# A nanobody against sarcosine oxidase subunit gamma

The target is sarcosine oxidase subunit gamma from Sphingomonas.

Target sequence: MIEATVSWANIHDLVVIDLWDGALPVFPGVRCVQVEPRRWWAIDAGEGATGIAVAIGAQGACTPIGGGLMRATLSGPGWRDLLSVSGFLDTTARALAPGAIARTVIHHVAVTLLVTSEAECEVYCASSYARTLEALWHGATGGI

Starting nanobody, numbered sequentially along the chain: EVQLVESGGGLVQAGGSLRLSCVASGITLSNSANAWYRQPPGNERDWVATIYKEETGYADSVKGRFTVSRDNAKNTLYLQMNSLEPEDTATYYCWDLKEKIWGQGTLVTVSS

Predicted starting complex, target first:
């Protein structure tokens, strides 16, 4: 049995920011994560999404994603072991250090993985596939 | 020396109006997006309005009542607040997105 906790949340008000030019401004109260060289996610932007669009202007594009994503927060001493049994090949502390971002596949589910601290990571997937990952991790934490 | 200084806050009755000012020194406001935030007592800072060039955006709670503007000759950001409600009570801050700095804040208290 792997000593880890999996907690699920719906993702609302995610804004995808693509920048053609310039550096991403800081938006106080909005968590922004770079997921590709010229692409950022503004996570749970809320009412601030309109201000982000104004500030970005012609430097890029803002695409609101009004649902369809879920986030699993994997925490506890075994959280890296959950990724190992899920088929993630390199779960070393160096590969999964805080701030690490990976786009990969877990049990045929495309995910974006963000390591938030030594004790925690976040896994983002389409809502339609969340039950598949939930079942996988329920087995690993409840019966292994 | 880079500085943002807010002013114009005060006590006002519900339904009233106030105009907040944010004067910048050491930077040019028109080179960046500028924003107003507010922090209600005991709460976090919430976004209110943003201006960049000719574009403006507002939080739903203030849309139609608040207007953000900028006077580039005076290097000053404004927030015109009309039809004030007790829920608008907060410390108001200006923010420059390029320099990533706050002003000291100006308190607005709206009484019923």

All structures here are modeled, and every effect on binding is an estimate that no experiment has tested.

## CDR2, CDR3 and the target helix

The first variant is T50L+E55Y, both in the binder's CDR2. Thr50 rests against Val54 in a target helix, while Glu55 only grazes that valine. Predicted binding is greatly reduced, and the starting design remains the running best. The variant cannot be placed reliably on the target, so there are no new contacts to read. Both swaps add bulk, and crowding against the helix is one possibility.

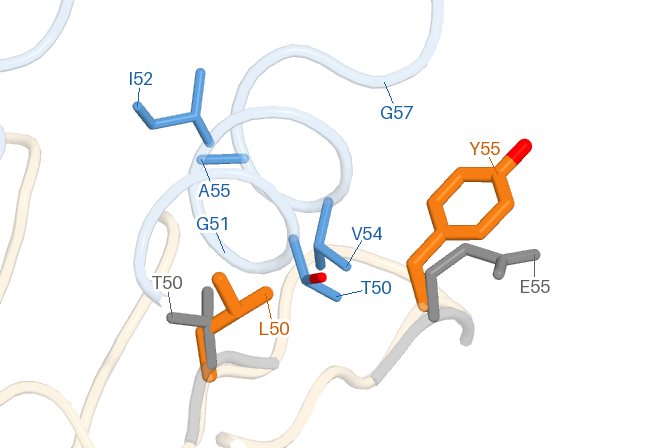
T50L+E55Y laid onto the earlier design's pose, with old side chains gray, new ones orange, and target residues, including Gly51, Val54 and Ala55, blue. Dashes in these pictures mark polar contacts in a single prediction; the discussion ignores those that don't recur across predictions.

A59H+L97R changes both CDR2 and CDR3. Binder Ala59 touches target Glu47, and binder Leu97 lies against Pro25 and Phe27 in a target loop. The predicted effect is strongly negative. No trustworthy binding arrangement emerges. A charged arginine would plausibly suit those nonpolar rings poorly, though the histidine may contribute too.

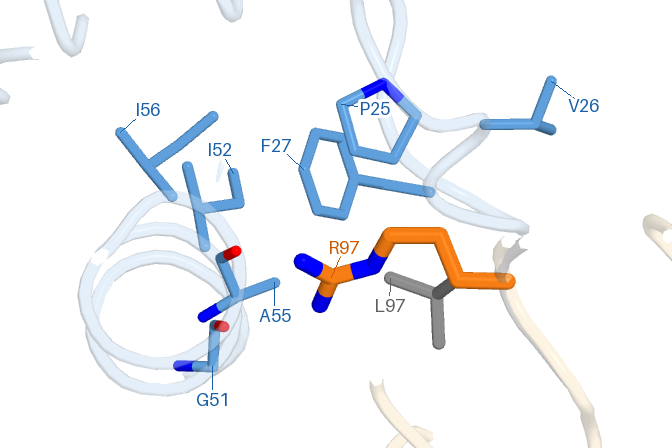
L97R superimposed on the earlier pose, near target Pro25, Phe27, Ala55 and Ile56.

T50D+E55Q puts an acid in place of binder Thr50, against target Val54, and removes the charge of binder Glu55 at that valine's edge. This variant is expected to be a much weaker binder. Its position on the target is uncertain, but stripping water from a carboxylate to set it against a valine is likely to be costly.

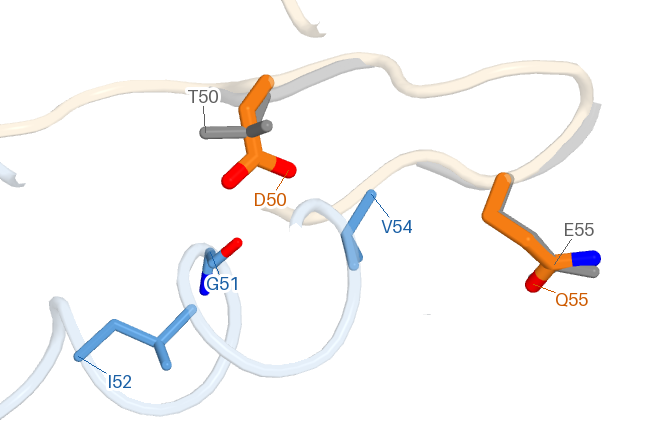
T50D+E55Q laid onto the earlier pose, with target Gly51, Ile52 and Val54.

In E55L+L97W, the glutamate that skims target Val54 becomes leucine, and the leucine on target Pro25 and Phe27 becomes tryptophan. The pair is predicted to be very damaging. The model offers no dependable complex. The indole may be too large for its site, although its effect cannot be separated from the loss of the glutamate.

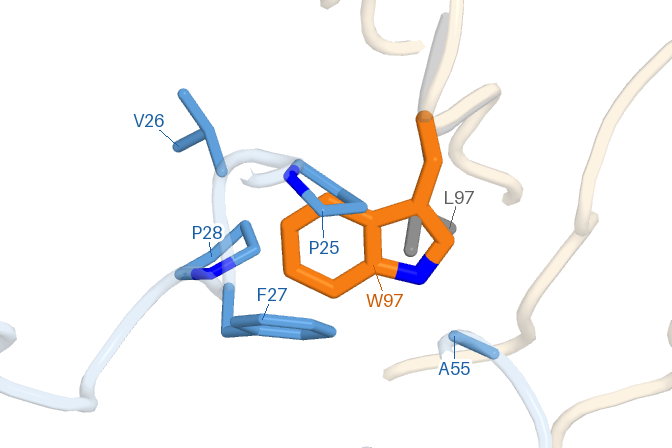
L97W on the earlier pose, beside target Pro25, Val26, Phe27 and Pro28.

Y52V+A59G trims two CDR2 residues: Tyr52, which covers target Val54 and Ala55, and Ala59, next to target Glu47. Predicted binding is sharply reduced. With no reliable placement, the cause is a guess. Valine offers less surface than the ring and no polar group, and glycine may loosen the backbone.

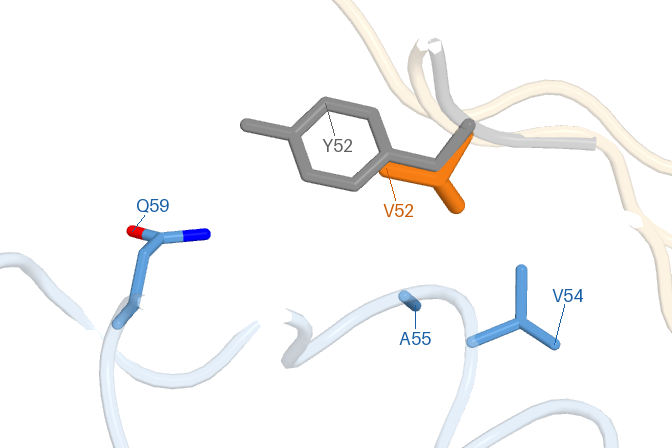
Y52V overlaid on the earlier pose, with target Val54, Ala55 and Gln59.

Y52E+T56L replaces the same tyrosine with an acid, and puts leucine at binder Thr56, which only brushes target Val54. The predicted effect is strongly negative. The binding geometry is again unresolved. A negative charge may be unwelcome beside the nonpolar side chains and backbone carbonyls of target Val54 and Ala55.

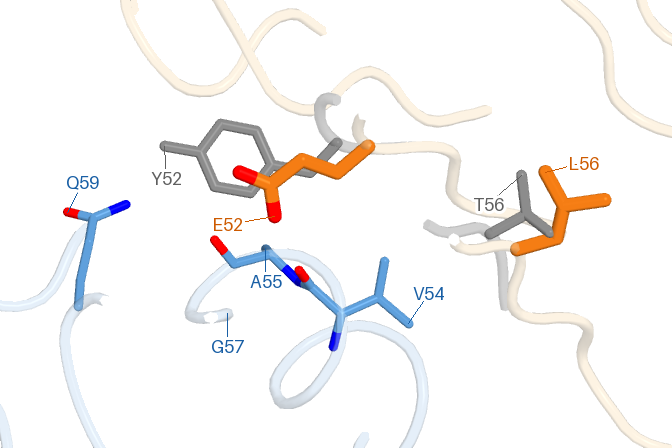
Y52E+T56L with target Val54, Ala55, Gly57 and Gln59.

Y52N+T56I revisits these positions, with a small amide for the ring over target Val54 and Ala55, and isoleucine for the peripheral threonine. Predicted binding is improved, and this variant becomes the running best. Binder Asn52 stays against target Val54 and hydrogen bonds to the backbone of both Val54 and Ala55, while binder Ile56 hardly reaches the target. Elsewhere, binder Trp95 trades its packing against target Val26 for Phe27, binder Lys100 leaves target Val26, and binder Trp47 loses target Gly48.

Backbone carbonyls near the end of a helix often lack partners, and a neutral amide can supply them. That makes the asparagine the likelier source of the gain, though neither swap is tested alone.

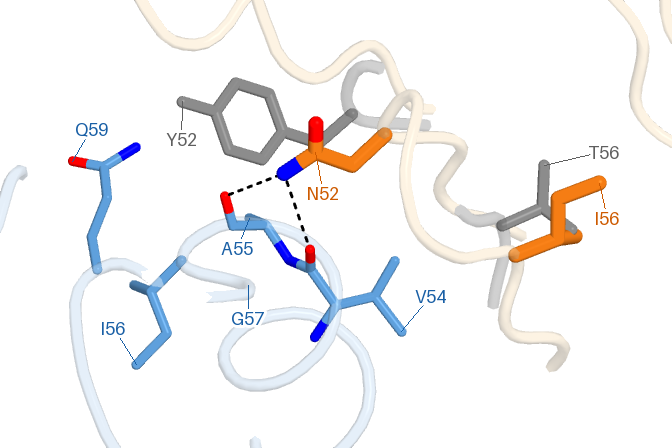
Y52N+T56I with target Val54, Ala55, Ile56 and Gly57.

## CDR1 and CDR2 beside target Ala55

With Y52N+T56I carried forward, A33F+N52I enlarges CDR1's Ala33, which touches target Ala55, and replaces the asparagine bonded to the helix backbone. A much weaker binder is expected. The complex is too uncertain to inspect, but an isoleucine side chain cannot make those hydrogen bonds, and phenylalanine may not fit where a methyl group already reaches the target.

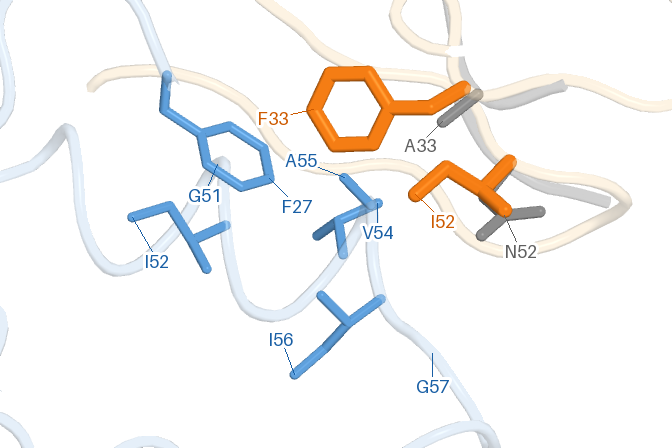
A33F+N52I laid onto the earlier pose, near target Phe27, Val54, Ala55 and Ile56.

A33K+I56F puts lysine at the alanine facing target Ala55, and phenylalanine at the isoleucine on the fringe of target Val54. Predicted binding is greatly reduced. No convincing placement is found. As with the previous variant, binder position 33 may lack room for a long side chain, and this one also brings a charge.

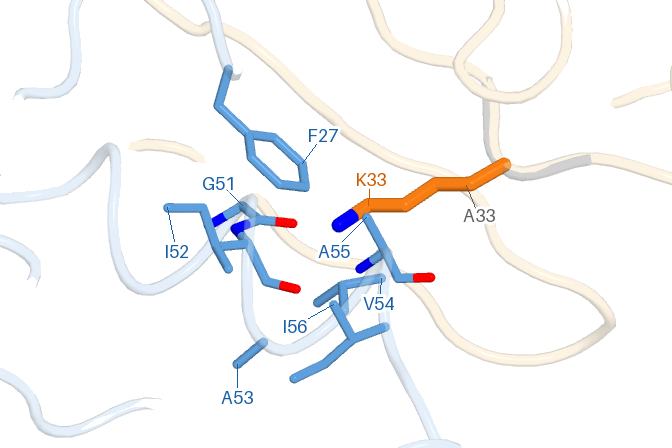
A33K superimposed on the earlier pose, with target Phe27, Gly51, Ile52 and Ala55.

## CDR3 and the target loop

L97F+K100N changes two CDR3 residues. Leu97 contacts target Pro25 and Phe27, while Lys100 has no lasting partner in the running best. The predicted effect is positive, and both swaps are carried forward. Binder Phe97 keeps the loop contacts and also reaches target Ala55 and Ile56, and binder Asn100 meets target Pro25. Binder Trp95 exchanges target Pro28 for Pro25, while the framework's Arg45 picks up target Pro28.

The phenyl ring appears to span a nonpolar patch formed by loop and helix together. That is an attractive explanation, but the asparagine's new contact could share the credit.

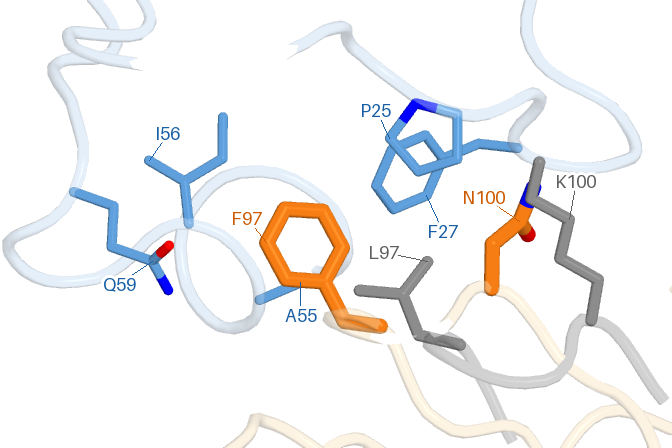
L97F+K100N with target Pro25, Phe27, Ala55 and Ile56.

## The end of the helix and the edge of the loop

T50V+N52Y is made on this new running best. Binder Thr50 now touches target Val54 and Ala55, and binder Asn52 hydrogen bonds to their backbone. The combination is predicted to be very damaging. Val50 keeps the threonine's contacts and adds target Gly51, while the restored tyrosine lies against target Val54 and Gly57 without the hydrogen bonds. Added surface contact apparently fails to repay those bonds, though losing the threonine hydroxyl may also matter.

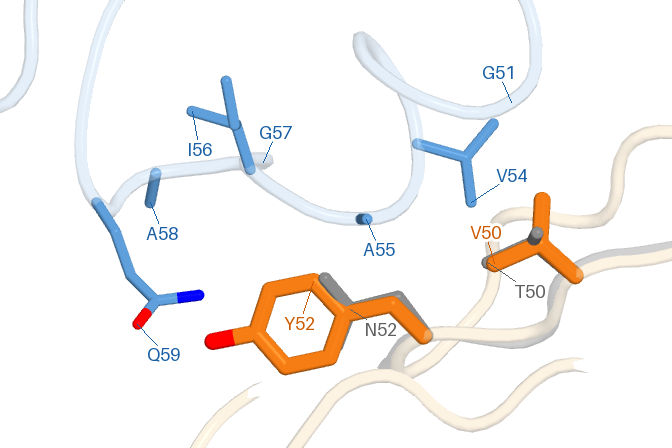
T50V+N52Y with target Gly51, Val54, Ala55 and Gly57.

N52S+N100F shortens the asparagine on the helix backbone and gives an aromatic ring to the position touching target Pro25. Predicted binding is reduced. Binder Ser52 loses the hydrogen bonds and only skims target Val54, whereas binder Phe100 touches target Pro25 and Val26. Among the neighboring changes, binder Trp95 moves from target Pro25 to Val26 and Pro28, binder Arg45 loses target Pro28, and binder Thr50 loses target Ala55. Serine is probably too short to stand in for asparagine, and the rearranged loop contacts may add to the cost.

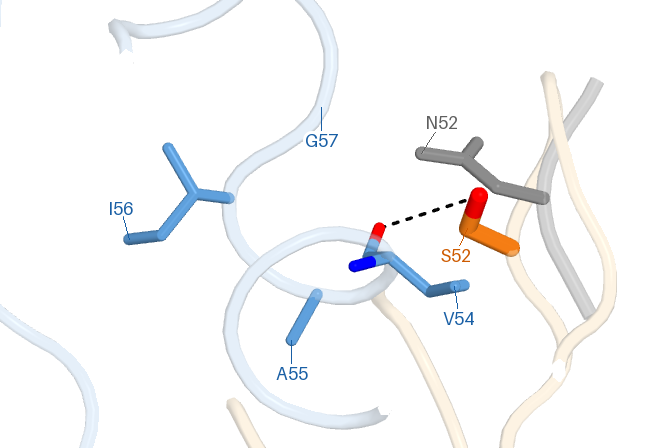
N52S beside target Val54, Ala55, Ile56 and Gly57.

N52Y+G57N exchanges the backbone-bonding asparagine for tyrosine and adds a side chain at binder Gly57, which scarcely meets target Val54. The variant is expected to be a far weaker binder. Binder Asn57 gains contact with target Thr50 and Val54, but the tyrosine again sits on target Val54 and Gly57 without bonding to the backbone. Two large losses now share N52Y, which points to that swap as the likely cause.

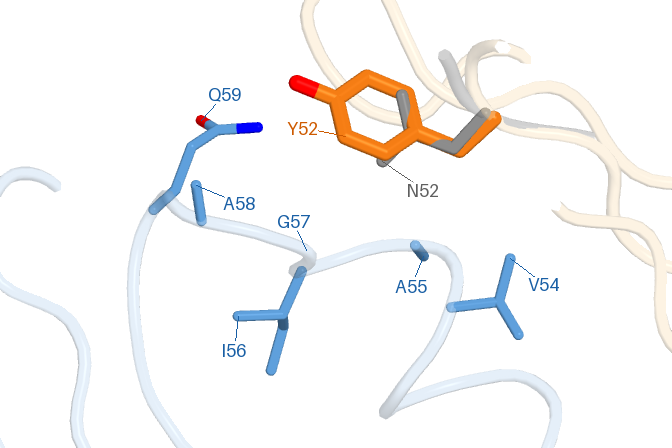
N52Y with the target stretch from Val54 to Gln59.

G57Q+F97Y puts glutamine at the same marginal glycine and adds a hydroxyl to the ring spanning target Pro25, Phe27, Ala55 and Ile56. Predicted binding is essentially unchanged, so the running best stands. Binder Tyr97 retains all of the ring's partners, and binder Gln57 reaches target Thr50 and Val54. The hydroxyl seems to be accommodated and the extra helix contact seems worth little, unless the two effects cancel.

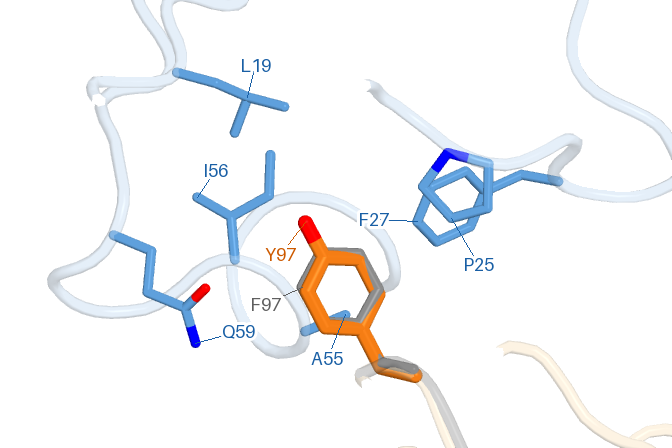
F97Y among target Leu19, Pro25, Phe27, Ala55 and Ile56.

N52S+N100V returns to the binder's asparagines at the helix backbone and at target Pro25. The predicted effect is negative. The nanobody shifts on the target, and its Ser52 hydrogen bonds to the backbone of target Val54 but not Ala55. Binder Val100 touches target Val26 in place of Pro25, and binder Trp95, Arg45 and Thr50 change contacts as they do with N52S+N100F. Serine looks like a partial substitute at best, although both serine variants also make position 100 hydrophobic.

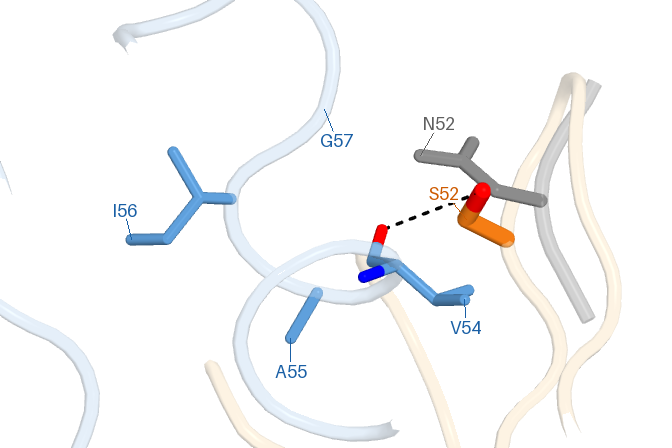
N52S with the target stretch from Val54 to Gly57.

E55F+N100L alters binder Glu55, which in the running best lies against target Val54, and binder Asn100, on target Pro25. Predicted binding is greatly reduced. The phenylalanine keeps the contact with target Val54, and the leucine moves to target Val26. Binder Trp95 again leaves target Pro25 for Val26 and Pro28, and binder Arg45 lets go of target Pro28. Although binder Asn52 is retained, its hydrogen bond to target Ala55 disappears.

This loop rearrangement accompanies every hydrophobic swap at position 100, suggesting that such residues seat the binder less well. Removing the glutamate may carry its own cost, which its contacts do not explain.

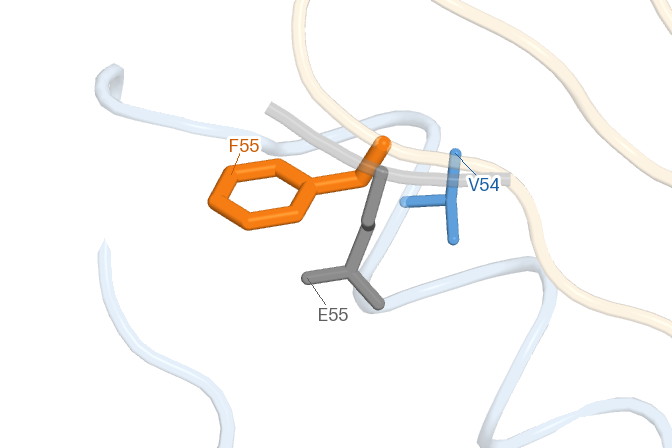
E55F next to target Val54.

## The patch between loop and helix, and target Glu47

A33G+F97R removes the binder methyl group touching target Ala55 and puts arginine in place of the ring that bridges loop and helix. These swaps are predicted to be highly damaging. The nanobody has no well-defined place on the target. Both variants carrying Arg97 fare this way, consistent with a patch that disfavors charge, though the glycine may also cost packing and rigidity.

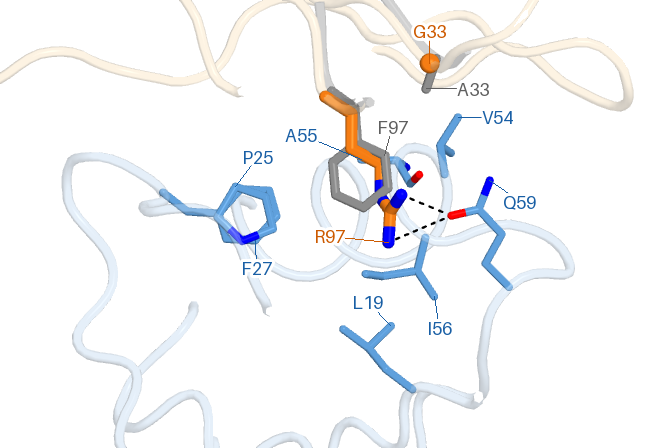
A33G+F97R laid onto the earlier pose, with target Pro25, Phe27, Ala55 and Ile56.

A59R+F97I changes binder Ala59, now only just in reach of target Glu47, and binder Phe97, on target Pro25, Phe27, Ala55 and Ile56. The pair is predicted to be tolerated, with no clear gain, and is not carried forward. Binder Arg59 forms a salt bridge with target Glu47, while binder Ile97 keeps only target Ala55. Binder Trp95 regains target Pro28, but binder Arg45 and Asn100 lose their proline contacts. The salt bridge may offset the poorer packing, though neither swap is seen alone.

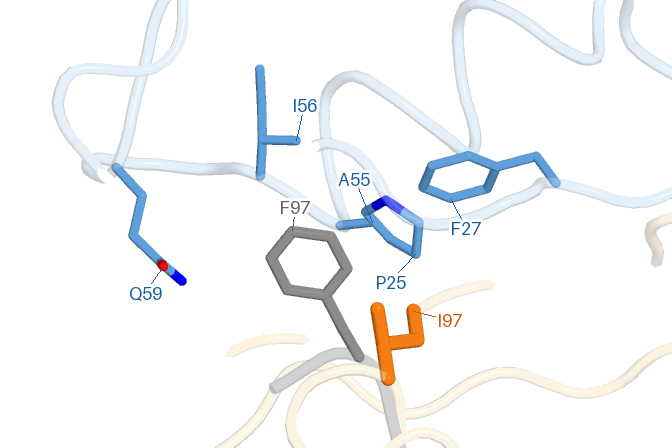
F97I with target Pro25, Phe27, Ala55 and Ile56.

## The whole interface

The best design overall is Y52N+T56I+L97F+K100N. It is expected to be a much stronger binder than the starting nanobody, and its interface is modeled with confidence.

Final sequence: EVQLVESGGGLVQAGGSLRLSCVASGITLSNSANAWYRQPPGNERDWVATINKEEIGYADSVKGRFTVSRDNAKNTLYLQMNSLEPEDTATYYCWDFKENIWGQGTLVTVSS

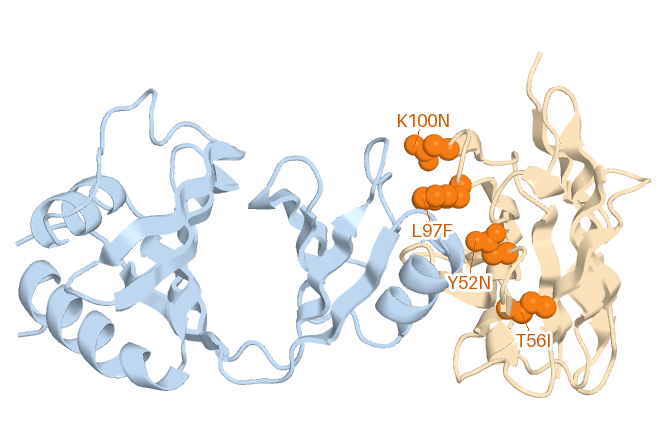
The final complex, with the target pale blue, the binder pale orange, and the side chains that differ from the start as orange spheres.

The predictions favor a binder that holds both the target helix from Glu47 to Ile56 and the target loop from Pro25 to Pro28. At binder position 52 they favor asparagine, whose amide reaches the backbone of target Val54 and Ala55. At 97 they favor phenylalanine, or apparently tyrosine, to bridge loop and helix. At 100, a small polar asparagine beside target Pro25 fares best. Since all swaps come in pairs, these preferences are inferences.

Framework residues, never varied here, supply much of the remaining surface. Binder Tyr37, Arg45 and Trp102 surround target Pro28, binder Trp47 lies along the helix, and binder Asp60 makes a backbone hydrogen bond with target Glu47 despite their like charges. In CDR3, Trp95 covers target Pro25 and Phe27.

The predictions also favor keeping binder Ala33, Thr50 and Glu55, since every variant that alters one of them is expected to bind much more weakly. Binder Ile56 is carried along without a clear role, and glutamine at 57 and arginine at 59 appear acceptable in the pairs tried. The choices to avoid are arginine or tryptophan at 97, hydrophobic residues at 100, and swaps at 52 that give up hydrogen bonds to the helix backbone, even when the variant touches more of the target.